The target was a bacterial META domain protein, possibly a single domain of a larger chain. The site considered here comprised a helix and the neighbouring strands and loops, with a mixture of hydrophobic, polar and charged side chains.

Target sequence: MRWMATLLMVCALATGCESDKDNGGGGKLVGTKWRLQAWSASSLDPTRFNITAEFGDAQISGTAAVNLYGGPYTASDGNFSVGDLYITQMAGSEAAMRAEAIYMDLLGQARHYEVTGTTLTLRNASHQTTLVFRSTGQKIPEF

The binder was a nanobody (VHH) with this starting sequence: QVQLQESGGGLVQPGGSLRLSCAASGTTLSLRYMGWYRQAPGKERELVASITSGGGRIYAESVEGRFTISRDNVKNTLYLQMNSLKPEDTAMYYCRDFLTDSWGQGTQVTVSS

Modelled complex:
């Protein structure tokens, strides 16, 4: 009975601390909070408006310039979508209500996501960037 | 030029159902951000439901679980299925194309006993 276990401690070199795509994809949205910085619609500057996205376990919520919104979302392996969203019915300025409509349309088009550092990027089905957010909280950890 | 024409409104008892239709011409409704608004007497026009260019649906909280927006790309028609109607749903209902900011003429929905 001879066990030739030349067990090399390679775990310190090849394991554990690798910070590759596992941290930048999928479930890293849960518990994060974001503010919109850019969008594909060029007629209005989105930073003029309070447009936010907060991700719970399976629910997105936030402010869409004028109204609060929320609903289900899925995110896995760079794929993204929202289900039916619900929104409050407050009135706002014409510019803010237009910004709200633009945001809700682009969010509903989103099919892909990518988190890099403090930036969340949403892309449509054709992989065109439509929404770019900046983090407003400490949820995307730097190791 | 986009032209929108609503139909399907009418008088209905509380708890009843109606299906509104919005026929579009001058554009294809597929891949369009479209919506239903309503205006009750003495109130501002308010969003009821919308469907995004990607098919995502957005509802006012006041109609959650009772109304369903849908689109038939073959018939080029937007629908609003309204169930469990309440007196506070009484309003003129309008279809809107958000891209062109085009509106229909409206269809009256009256919910009363």
């Amino acid at each position: 009975m001879r066990w030739m276990a030349t067990l090399l401690m390679v775990c310190a070199l090849a394991t554990g601390c690798e910070s590759d795509k596992d941290n930048g994809g999928g479930g890293k949205l849960v518990g994060t909070k974001w503010r919109l910085q850019a969008w594909s619609a060029s007629s209005l500057d989105p930073t003029r408006f309070n447009i936010t996205a907060e991700f719970g376990d399976a629910q997105i919520s936030g402010t869409a310039a004028v109204n609060l919104y929320g609903g289900p979302y899925t995110a896995s392996d760079g794929n993204f979508s929202v289900g039916d969203l619900y929104i409050t019915q407050m009135a706002g300025s014409e510019a803010a209500m237009r910004a709200e409509a633009i945001y809700m349309d682009l969010l509903g088009q989103a099919r892909h996501y990518e988190v890099t550092g403090t930036t969340l990027t949403l892309r449509n089905a054709s992989h065109q960037t439509t929404l770019v957010f900046r983090s407003t909280g400490q949820k995307i950890p730097e190791f | 030029q986009v032209q929108l024409q609503e139909s399907g409104g009418g008088l209905v008892q509380p708890g009843g159902s109606l299906r509104l239709s919005c026929a579009a011409s001058g554009t294809t409704l597929s891949l369009r951000y479209m919506g239903w608004y309503r205006q009750a007497p003495g109130k501002e026009r308010e969003l009821v439901a919308s469907i995004t260019s990607g098919g995502g649906r957005i509802y006012a909280e006041s109609v959650e679980g009772r109304f369903t927006i849908s689109r038939d790309n073959v018939k080029n028609t937007l629908y609003l299925q309204m169930n469990s109607l309440k007196p506070e749903d009484t309003a003129m209902y309008y279809c809107r194309d958000f891209l062109t900011d085009s509106w229909g003429q409206g269809t009256q929905v009256t919910v009363s006993s």

All structures and changes in binding were computed, not measured. Residues were numbered sequentially along each chain rather than by an antibody scheme. Each round mutated the best design so far, termed the template, and was compared with it.

Round 1 changed T to R at position 52, in CDR2. The starting design could not be placed reliably on the target, so T52 had no assignable contacts. The variant was predicted to bind worse. Its placement was also uncertain, leaving the loss unexplained, and the template was kept.

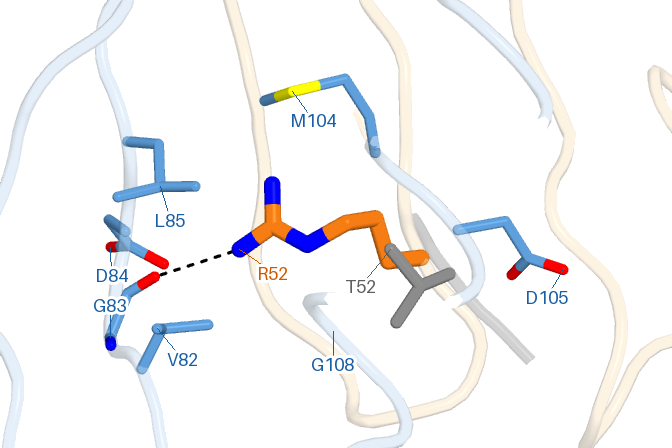
T to R at position 52 near target D84, M104 and D105, with the old side chain in gray, the new one in orange and target residues in blue. Throughout, dashed lines are the polar contacts of just the one model drawn; some don't hold up in repeat predictions, and the text doesn't count them.

Round 2 combined T to L at position 52 with R to T at position 57, two CDR2 residues without defined contacts. With both in place, predicted binding was weaker than for the template. No dependable binding mode emerged, the two effects could not be separated, and the pair was dropped.

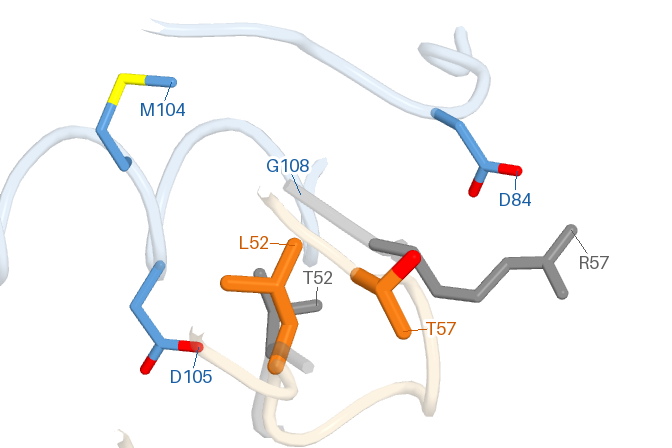
T to L at position 52 and R to T at position 57, with target D84, M104, D105 and G108.

Round 3 changed G to K at position 56, in CDR2, where the glycine had no known partner. The result was a tighter predicted binder and became the template. The complex was now well defined: K56 hydrogen-bonded to the backbone of target V82 and lay against V82 and G108. Its long aliphatic stem and terminal amine plausibly anchored the loop, outweighing the nearby positive charge of target R111.

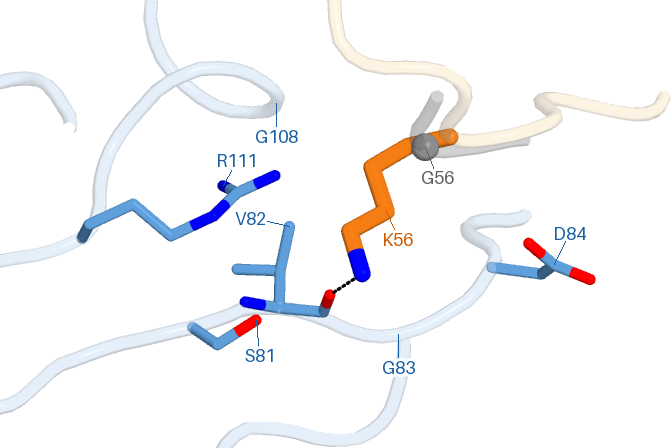
G to K at position 56, with target S81, V82, G108 and R111.

Round 4 changed L to N at position 31, a CDR1 residue with no persistent target contact. The computed outcome was greatly improved binding, and the mutation was carried forward. N31 made no persistent contact either, so the contacts did not explain the gain. An effect on loop conformation was one possibility.

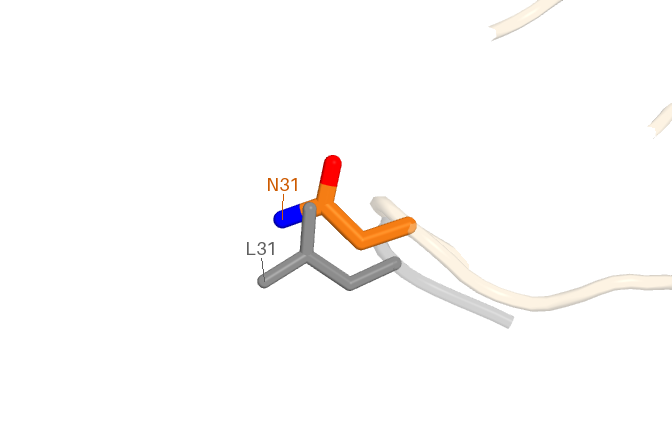
L to N at position 31, with no target residue near enough to be drawn.

Round 5 paired Y to S at position 33, in CDR1, with S to R at position 53, in CDR2. On the target helix, binder Y33 had rested against A101 and D105, while binder S53 had hydrogen-bonded to D105 and Q109. Binding was expected to be much weaker than the template's. The variant could no longer be positioned reliably and was discarded. Lost aromatic packing, crowding of a small polar site by arginine, or both could have been responsible.

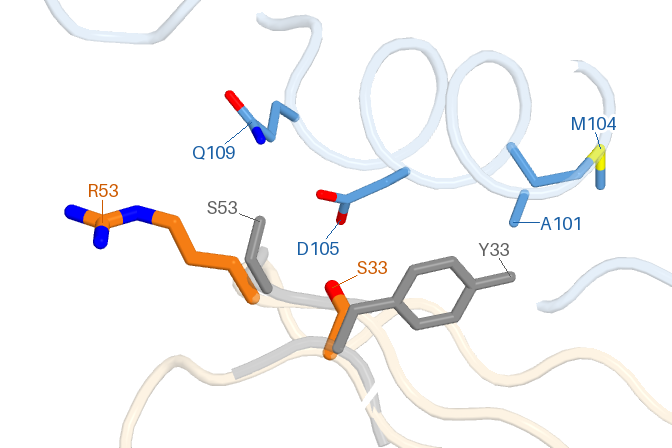
Y to S at position 33 and S to R at position 53, overlaid on the template's pose, with target A101, M104, D105 and Q109.

Round 6 changed K to F at position 56. In the current template, the lysine hydrogen-bonded to target S81 as well as the V82 backbone, and touched V82 and G108. The variant was predicted to bind far worse and was not kept. It had no well-defined binding mode, probably because a rigid aromatic ring could neither supply those hydrogen bonds nor fit as the flexible lysine had.

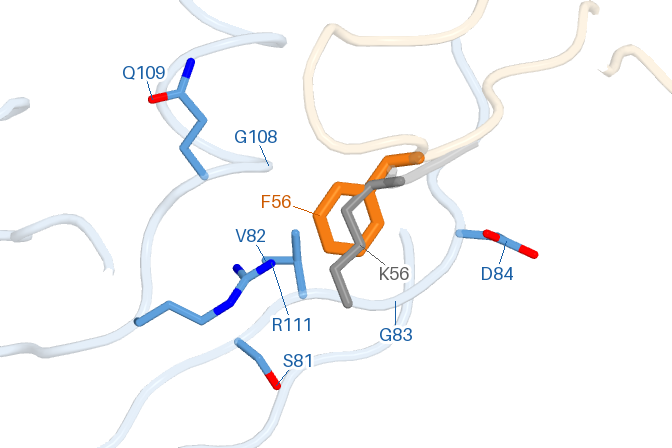
K to F at position 56, with target S81, V82, G108 and R111.

Round 7 changed T to L at position 100, a CDR3 residue that did not consistently touch the target. With leucine in place, modelled binding was much weaker than for the template, which was retained. The placement of the nanobody became uncertain, although the threonine had no direct contact whose loss could account for this.

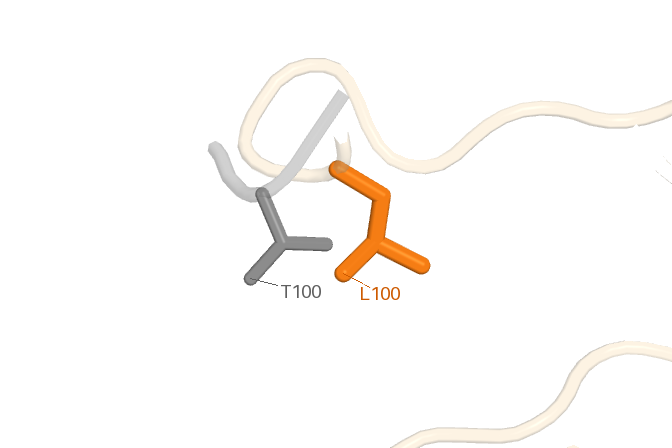
T to L at position 100, overlaid on the template's pose, with no target residue near enough to be drawn.

Round 8 combined S to A at position 53 with I to V at position 58, both in CDR2. The serine had hydrogen-bonded to target D105 and Q109, and the isoleucine had packed against target I87 and M104. The result was a far looser predicted binder and was set aside. No reliable complex was obtained. Removing a hydrogen-bonding hydroxyl and shortening a hydrophobic side chain could each have weakened the fit, but neither was tested alone.

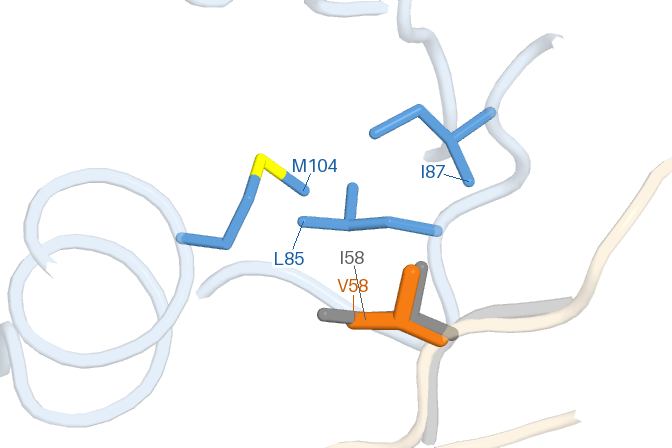
I to V at position 58, with target L85, I87 and M104.

Round 9 changed G to T at position 54, in CDR2, whose backbone had hydrogen-bonded to target R111. The prediction was much poorer binding, and the template stood. T54 instead bonded to the backbone of target G108 and touched Q109, while binder K56 lost its bond to target S81 and its packing against V82. A branched side chain probably distorted the glycine-rich turn, costing more than its new contacts returned.

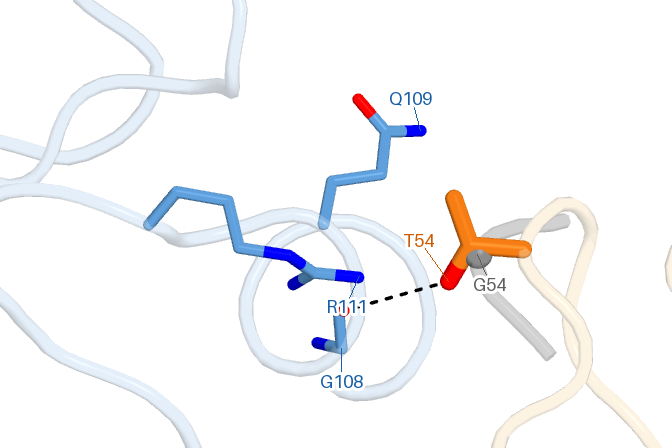
G to T at position 54, with target G108, Q109 and R111.

Round 10 paired S to G at position 30, in CDR1, with F to I at position 98, in CDR3. The serine had no lasting contact, whereas the phenylalanine lay against target A101. Binding was expected to be much stronger than the template's, and both mutations were carried forward. G30 remained without a steady partner and I98 only grazed A101, but binder framework residue E46 gained a hydrogen bond to target Q89. The nanobody may have settled differently on the site, though neither mutation could be credited individually.

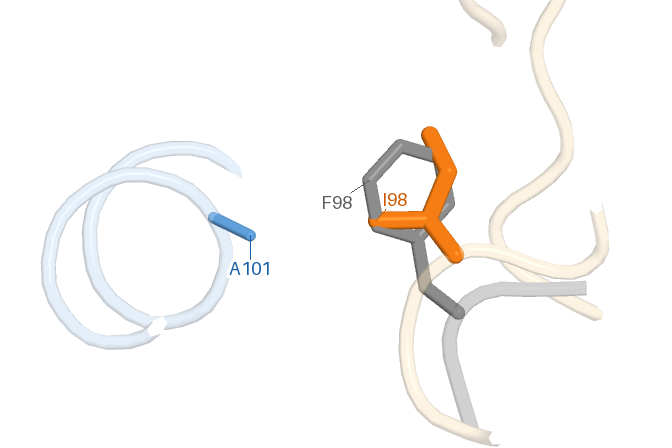
F to I at position 98, with target A101.

Round 11 combined T to I at position 28, in CDR1, with K to G at position 56. T28 had no stable contact, while K56 engaged target S81, V82 and G108. The variant was predicted to bind worse and was dropped. Neither new residue held a target contact, and the bond from binder E46 to target Q89 disappeared. Given round 3, removal of the lysine was the likelier cause, although this round did not isolate it.

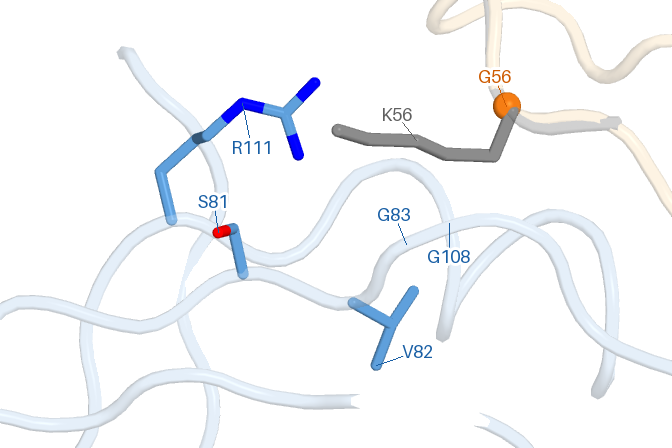
K to G at position 56, with target S81, V82, G108 and R111.

Round 12 changed I to P at position 58, where the isoleucine sat against target L85, I87 and M104. With proline in place, computed binding was far weaker than for the template, which was kept. The variant had no dependable placement. Proline probably covered this hydrophobic patch poorly and disturbed the backbone pairing of its neighbours, binder R57 and Y59, with the target strand.

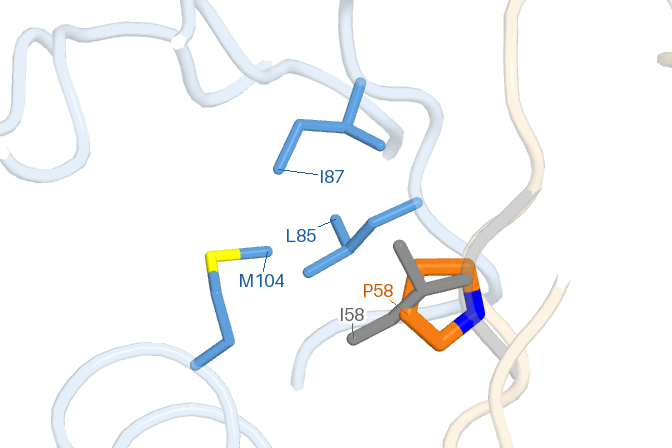
I to P at position 58, overlaid on the template's pose, with target L85, I87 and M104.

Round 13 paired G to L at position 54 with R to V at position 57. The glycine backbone had bonded to target R111, while the arginine had lain against target D84 and bonded through its backbone to D84 and L85. The result was a much looser predicted binder and was discarded. Its binding mode was unresolved. The loss was consistent with the apparent need for glycine in round 9, although the valine may also have contributed.

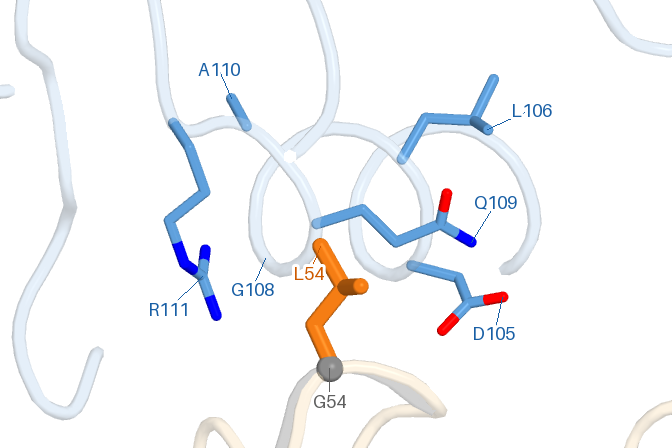
G to L at position 54, overlaid on the template's pose, with target D105, G108, Q109 and R111.

Round 14 changed L to R at position 99, a CDR3 residue in contact with target A101. Predicted binding was essentially unaffected, and the template was retained. R99 made no persistent contact, suggesting that the leucine's packing contributed little.

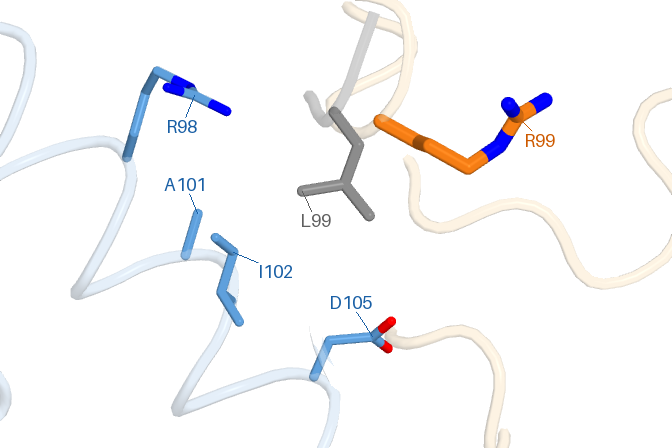
L to R at position 99, with target R98, A101, I102 and D105.

Round 15 changed L to W at position 99, again replacing the leucine beside target A101. Binding was expected to be weaker than the template's, so leucine stayed. W99 spread across target A101, I102 and D105, but binder E46 and G54 lost their bonds to target Q89 and R111, respectively, and binder I58 lost contact with target L85. The bulky ring probably gained local packing by shifting the rest of the interface.

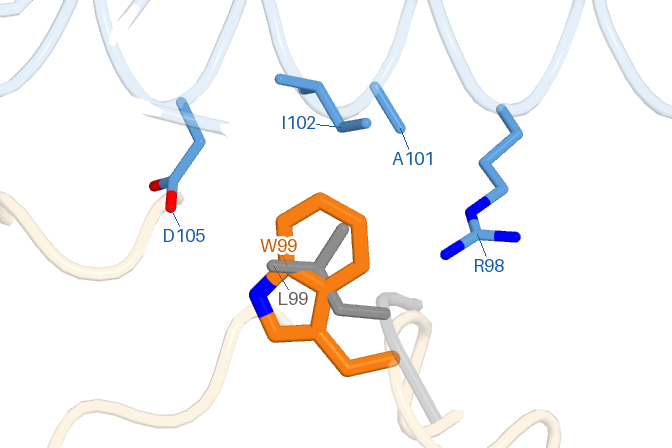
L to W at position 99, with target R98, A101, I102 and D105.

The best design overall came from round 10 and was predicted to bind far better than the start, with a confidently modelled interface. It carried S to G at position 30, L to N at position 31, G to K at position 56 and F to I at position 98.

Final sequence: QVQLQESGGGLVQPGGSLRLSCAASGTTLGNRYMGWYRQAPGKERELVASITSGGKRIYAESVEGRFTISRDNVKNTLYLQMNSLKPEDTAMYYCRDILTDSWGQGTQVTVSS

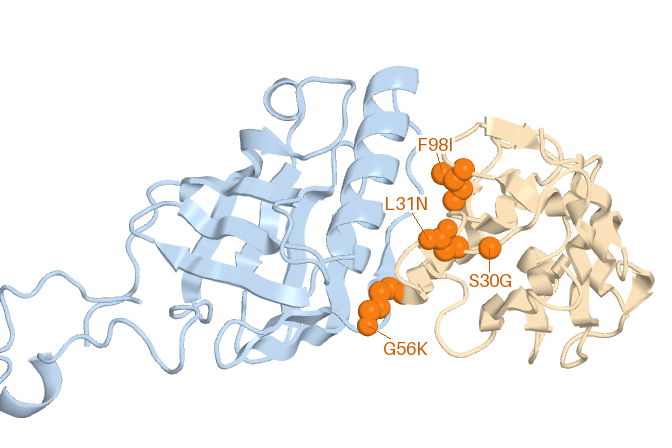
The whole final complex, with the target in pale blue, the binder in pale orange and side chains that differ from the start as orange spheres.

The predictions favored an interface carried by CDR2. Binder R57, Y59 and the adjoining E61 paired backbone to backbone with the target strand at L85 and I87, while binder Y33 and T52 rested on the helix. Binder framework residues E46, L47, A60 and S62 gathered around target Q89, and binder Y59 and E64 contacted target Y86. The preferred binder residues were a flexible, hydrogen-bonding lysine at 56, glycine at 54 and a hydrophobic isoleucine at 58. Paired mutations also suggested a small hydroxyl-bearing residue at 53 and, less firmly, an aromatic one at 33. Outside the main contacts, the predictions favored N31, T100 and the combination of G30 with I98, for reasons that remained unclear. They disfavored arginine at 52, added bulk at 54, glycine or phenylalanine at 56, proline at 58 and tryptophan at 99, and they did not reward new local contacts made at the expense of the CDR2 network.